Target, a bacterial L-rhamnose mutarotase: MAESIRKAFVLKLKPDALEQYIHWHDNIWPELQQEIARQGIAEITLFQLDDMVFLHSRVTDAAAWTRLWNSDVHHRWGELMNPLMHYRDDGVVDSRELREIWHFTPAAAS

Starting design, a 70-residue minibinder: MKEIERLVREGVERAYGNGGAVDFSAIEEYRKDAKELREEKKKKLSKEEYKKFKKDLKEFGKKEFKNYHI

Here is the predicted structure of the unmutated complex.
């Protein structure tokens, strides 16, 4: 069984942006779903705490997210997402990669 | 304004310029450098000039850095 790579991020939303953020994901564009799959992102889960969104994903290679972020459909998706995101005074979206420090998969029952 | 452009474009090049995965440690170095520049300008510029500097830095950074979100 091929081992996948895990990538995780924490994103910060603007105050009061959570409901709109959820709405757009509940109504995610089919073209974006297709591009996510095409770039090798096999699974995305979003968890929320306060103004933070924690993203966990499984990907085929370390560059999969970079390829998605550079795609035309993701740029268009950004027109919906950018207004919801917190940006620091340096202009960069308030997003950070999380370092994987532990991973365990128990043996599956046959 | 030329200092802002140099700072931001150098940050983008370090973060993106390798053609592979985004280098998030380079983004954190850019954040440190940008903070240092803001602190320097706060000491040297008038209140009005510093307000403009902060706005210009933030707007140019938003324009040049890409969306690391979904």
């Amino acid at each position: 069984m091929a081992e996948s790579i895990r990538k995780a991020f924490v994103l910060k939303l603007k105050p009061d942006a959570l409901e709109q953020y959820i709405h757009w994901h509940d109504n995610i564009w089919p073209e974006l779903q297709q591009e996510i799959a095409r770039q090798g992102i096999a699974e995305i889960t979003l968890f929320q705490l306060d103004d933070m969104v924690f993203l966990h994903s499984r990907v085929t290679d370390a560059a999969a997210w970079t390829r998605l972020w550079n795609s035309d459909v993701h740029h268009r998706w950004g027109e919906l997402m950018n207004p919801l995101m917190h940006y620091r005074d340096d202009g960069v979206v308030d997003s950070r990669e999380l370092r994987e420090i532990w991973h365990f998969t128990p043996a599956a029952a046959s | 304004m030329k200092e802002i452009e140099r700072l931001v474009r150098e940050g983008v090049e370090r973060a993106y310029g390798n053609g592979g995965a985004v280098d998030f440690s380079a983004i954190e170095e850019y954040r440190k450098d940008a903070k240092e520049l803001r602190e320097e300008k706060k000491k040297k510029l008038s209140k009005e000039e510093y307000k403009k500097f902060k706005k210009d830095l933030k707007e140019f950074g938003k324009k040049e850095f890409k969306n690391y979100h979904i």

The site combines a largely hydrophobic region around the target's Trp65 and Trp69, a loop from Tyr87 to Val93 carrying both charged and nonpolar side chains, and the strand that follows. The binder meets it with its second and third helices, the loop preceding them and its C-terminal tail. All structures and binding changes here come from a computational model, with nothing measured. Each variant is compared with the template, the best design so far.

## Asparagine at position 24

In the computational model, does F24N tighten or loosen the complex? It loosens it. Phe24, on the binder's second helix, lies against the target's Phe9, Trp69 and Glu97, whereas asparagine offers only a hydrogen bond to Glu97. The binder's Arg31 also loses contacts, including its salt bridge to the target's Asp90. A small polar group seems a poor replacement for the ring.

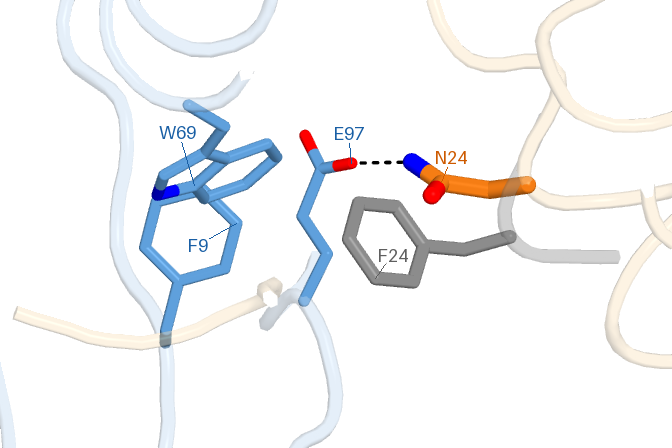
F24N beside the target's Phe9, Trp69 and Glu97, with the old side chain gray, the new one orange and target residues blue. Throughout, dashed lines are the polar contacts of just the one model drawn; the discussion ignores those that don't recur across predictions.

## Histidine at position 57

How does L57H affect predicted binding strength? It stays about the same. Leu57, on the binder's third helix, only grazes the target's Asp89 and Asp90, while histidine settles against Asp90. Gains and losses elsewhere, including the loss of the binder's Arg31 salt bridge, may cancel out. The template keeps leucine.

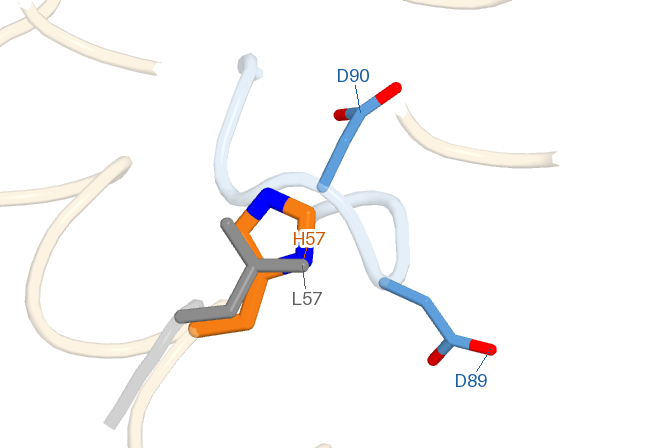
L57H with the target's Asp89 and Asp90.

## Valine at position 24

Is F24V a neutral change for predicted binding? No, it is detrimental. Valine makes no steady contact with the target, and a new hydrogen bond from the backbone of the binder's Gly20 to the target's Asn70 does not compensate. Though nonpolar, valine is probably too short to stand in for phenylalanine.

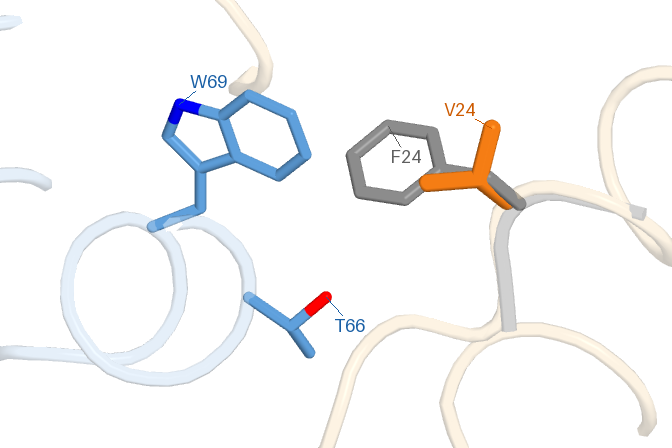
F24V near the target's Thr66 and Trp69, with the old binder laid onto the new pose.

## Histidine at position 62

Is predicted binding lost with K62H? No, it is preserved, without enough gain to change the template. On the binder's third helix, histidine rests against the target's Tyr87 and Gly91 just as lysine does. The hydrogen bond to Gly91 also survives, as it joins backbone to backbone and needs no particular side chain.

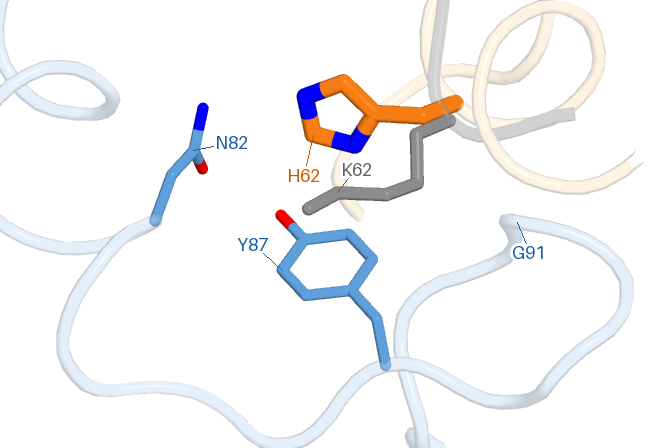
K62H with the target's Asn82, Tyr87 and Gly91.

## Leucine at position 21

Does A21L make the modelled complex tighter or looser? Neither; it is essentially unchanged, and alanine stays. This binder loop position touches the target's Ala62 as alanine and Ala63 as leucine, so the extra bulk appears merely to exchange one small neighbour for another.

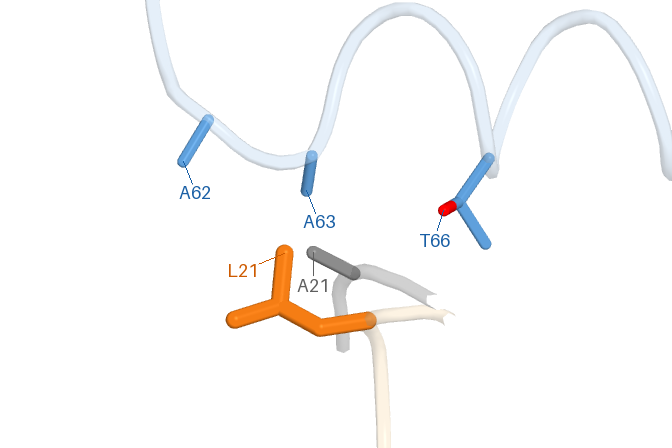
A21L with the target's Ala62, Ala63 and Thr66.

## Histidine at position 31

What does R31H do to predicted binding strength? It increases it. Arg31, on the binder's second helix, forms a salt bridge with the target's Asp90 and a hydrogen bond to the Val93 backbone, but sits close to the positively charged Arg88. Histidine gives up those bonds, hydrogen-bonds to both Arg88 and Asp90, and stays against Val92. Being mostly uncharged, it probably engages this mixed-charge loop without the repulsion. R31H joins the template.

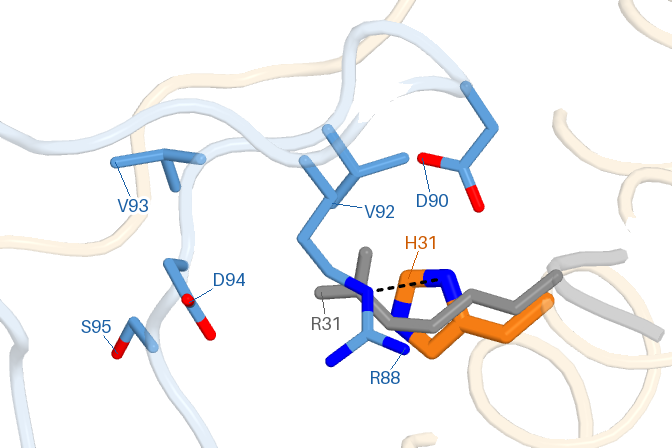
R31H with the target's Arg88, Asp90, Val92 and Val93.

## Leucine at position 24

Does F24L leave predicted binding as it is? Yes, it is roughly neutral, and phenylalanine stays. Leucine still reaches the target's Glu97, though no longer Phe9 or Trp69, and the binder's tail rearranges its contacts. Those aromatic contacts are evidently dispensable in this variant, perhaps because leucine remains large and nonpolar.

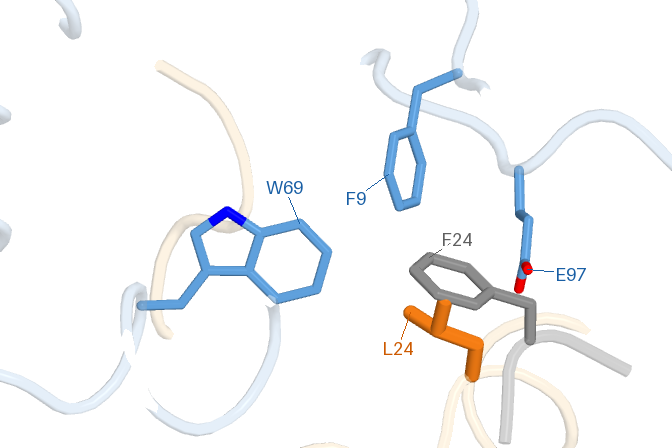
F24L with the target's Phe9, Trp69 and Glu97.

## Methionine at position 27

Does predicted binding suffer with I27M? Yes, it declines. Ile27, on the binder's second helix, just brushes the target's Val92, and methionine makes fuller contact. The contacts do not explain the decline, although confining a more flexible side chain may carry a cost.

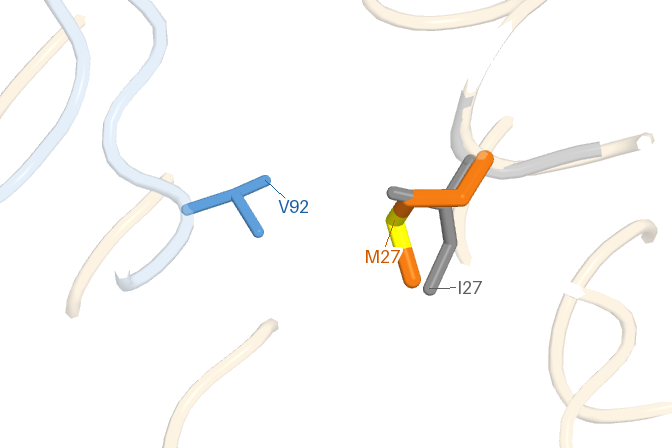
I27M with the target's Val92.

## Proline at position 21

In the model, does A21P tighten or loosen the complex? It tightens it. In the current template the binder's Ala21 touches the target's Ala63, while proline lies against both Ala62 and Ala63. Its compact ring may fit these small residues and stiffen the binder's loop, which leucine would not do. A21P is carried forward alongside R31H.

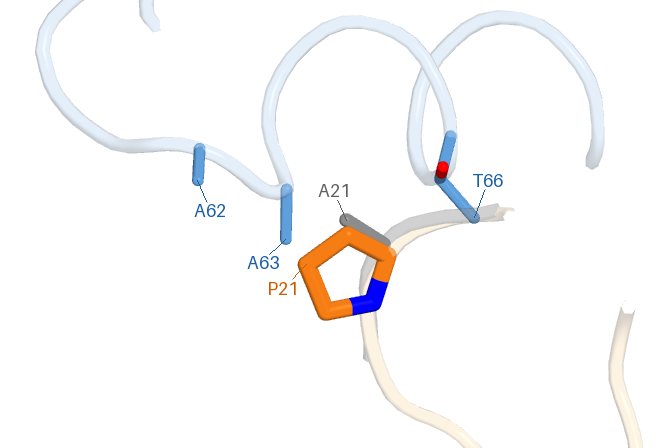
A21P with the target's Ala62, Ala63 and Thr66.

## Arginine at position 62

What is the impact of K62R on predicted binding strength? There is little, and lysine stays. Arginine keeps the same contacts with the target's Tyr87 and Gly91, including the backbone hydrogen bond. As with histidine, backbone placement seems to matter more than the side chain's tip.

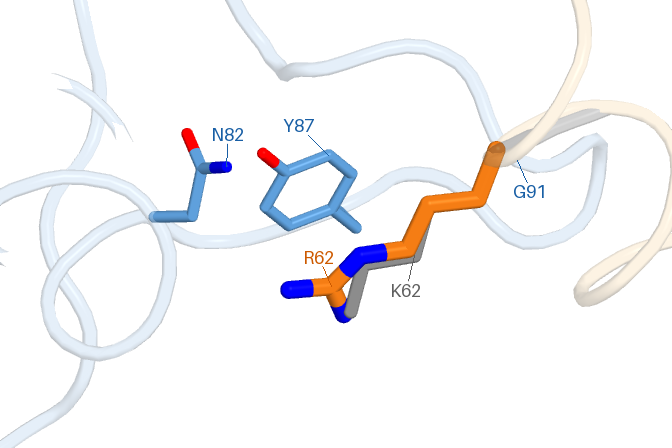
K62R with the target's Asn82, Tyr87 and Gly91.

## Arginine at position 31

Is H31R neutral as far as predicted binding goes? No, it is harmful. Restoring arginine removes histidine's hydrogen bonds to the target's Arg88 and Asp90, along with its Val92 contact, and this time no salt bridge forms. Positive charge again sits beside Arg88, supporting the idea that repulsion is a liability here.

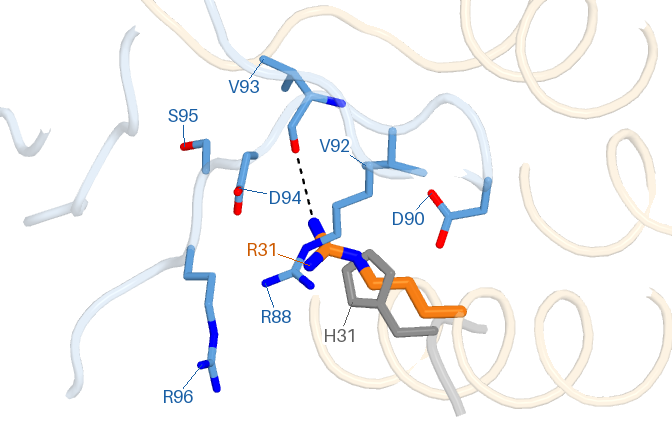
H31R with the target's Arg88, Asp90 and Val92.

## Tyrosine at position 24

Is predicted binding lost with F24Y? Yes, it falls sharply. Tyrosine touches the target's Phe9, Trp69 and Glu97 just as phenylalanine does, and the only contact lost is between the binder's Tyr68 and the target's Val92. That hardly explains so large a drop. The added hydroxyl may be crowded, or buried without a hydrogen-bonding partner.

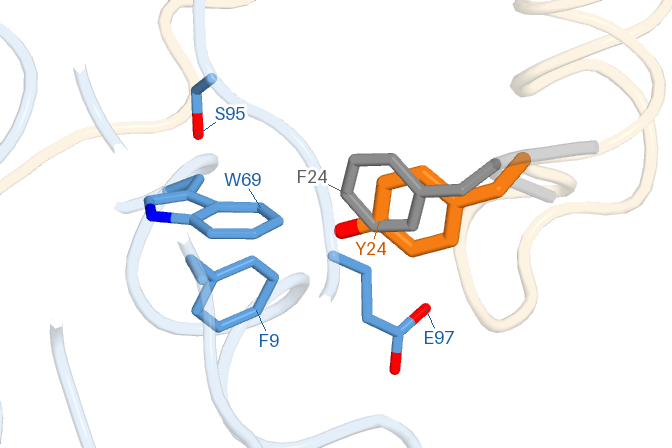
F24Y with the target's Phe9, Trp69, Ser95 and Glu97.

## Glutamate at position 30

Does Y30E strengthen or weaken the modelled complex? It weakens it greatly. Tyr30, on the binder's second helix, lies against the target's Asp90 and Val92 and hydrogen-bonds to the Asp90 backbone. With glutamate the model cannot place the binder reliably, so its new contacts are unknown. Removing the ring and bringing negative charge toward Asp90 could both contribute.

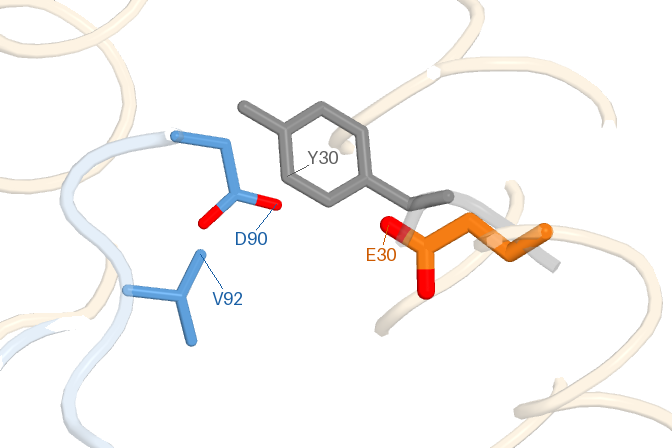
Y30E with the target's Asp90 and Val92.

## Lysine at position 24

How does predicted binding strength respond to F24K? It decreases. Lysine touches the target's Glu97 without forming a salt bridge and leaves Phe9 and Trp69, while the binder's Val22 loses its packing against the target's Thr66 and Trp69. Since leucine is tolerated with the same lone partner, the charge or the disturbance of Val22 may be responsible.

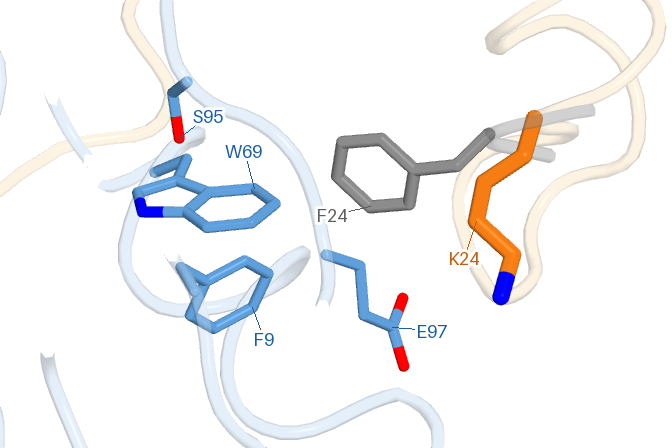
F24K with the target's Phe9, Trp69, Ser95 and Glu97.

## Leucine at position 34

Is A34L a neutral change in the model? No, predicted binding weakens. Both alanine and leucine touch the target's Asp90 from the binder's second helix. With leucine, however, the binder's Tyr30, one turn away, loses its hydrogen bond to the Asp90 backbone. The larger side chain probably crowds that pairing.

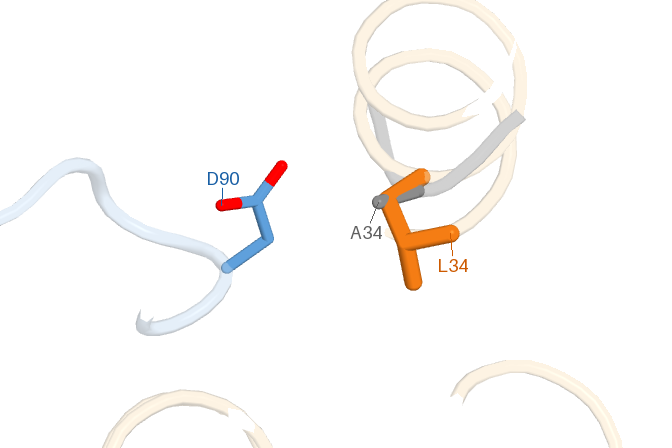
A34L with the target's Asp90.

## Histidine at position 68

Does Y68H cost any predicted binding? No, binding is expected to improve. Tyr68, in the binder's tail, lies against the target's Trp69, Val92 and Val93, while its backbone hydrogen-bonds to Ser95. Histidine keeps the Trp69 contact and the hydrogen bond but leaves both valines. The contacts alone do not explain the gain; a smaller ring may simply sit more comfortably. Y68H enters the template.

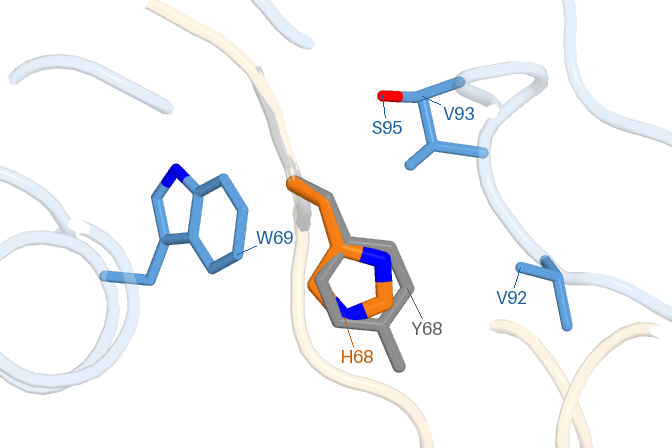
Y68H with the target's Trp69, Val92, Val93 and Ser95.

## Arginine at position 58

In the model, does K58R tighten or loosen the complex? Neither appreciably, so lysine stays. Lys58, on the binder's third helix, rests against the target's Tyr87 and Asp89. Arginine keeps the Asp89 contact and trades packing against Tyr87 for hydrogen bonds to the Tyr87 and Arg88 backbone, apparently an even exchange.

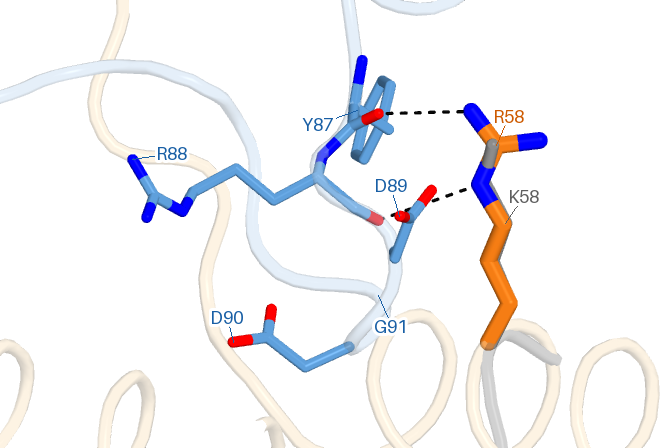
K58R with the target's Tyr87, Arg88 and Asp89.

## What the target favors

The best design carries A21P+R31H+Y68H. It is predicted to bind far better than the starting design, and its interface is modelled with confidence.

Final sequence: MKEIERLVREGVERAYGNGGPVDFSAIEEYHKDAKELREEKKKKLSKEEYKKFKKDLKEFGKKEFKNHHI

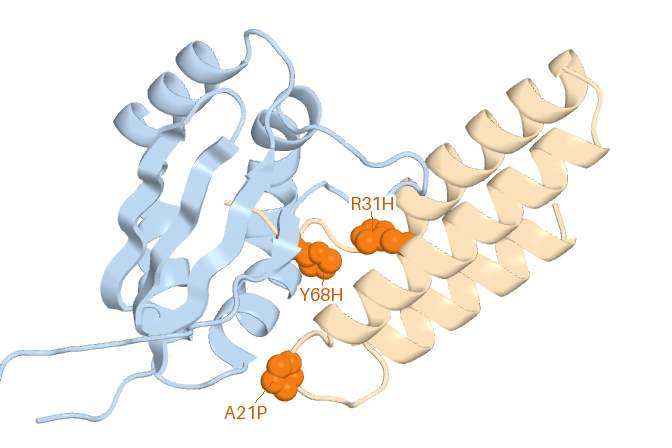
The whole final complex, with the target pale blue, the binder pale orange and the side chains that differ from the start as orange spheres.

Against the target's Arg88, Asp90 and Val92, the predictions favor tyrosine at binder position 30, histidine at 31 and a small residue such as alanine at 34. Near the target's Phe9 and Trp69, they favor a large, wholly nonpolar side chain at binder position 24, either phenylalanine or leucine. Proline suits binder position 21 opposite the target's Ala62 and Ala63, and histidine is preferred to tyrosine at 68. Binder positions 57, 58 and 62 tolerate the alternatives tried.

The binder's Val22, His69 and Ile70 also carry much of the modelled interface, with Ile70 nestled among the target's Leu32, Leu55 and Trp65. None is substituted here, so their preferences remain untested.

On the binder, the predictions argue against arginine at 31, glutamate at 30, extra bulk at 34, methionine at 27, and short, polar or charged side chains at 24, where even tyrosine's hydroxyl is costly. They favor side chains matched to local size and charge, since an added contact does not reliably improve predicted binding.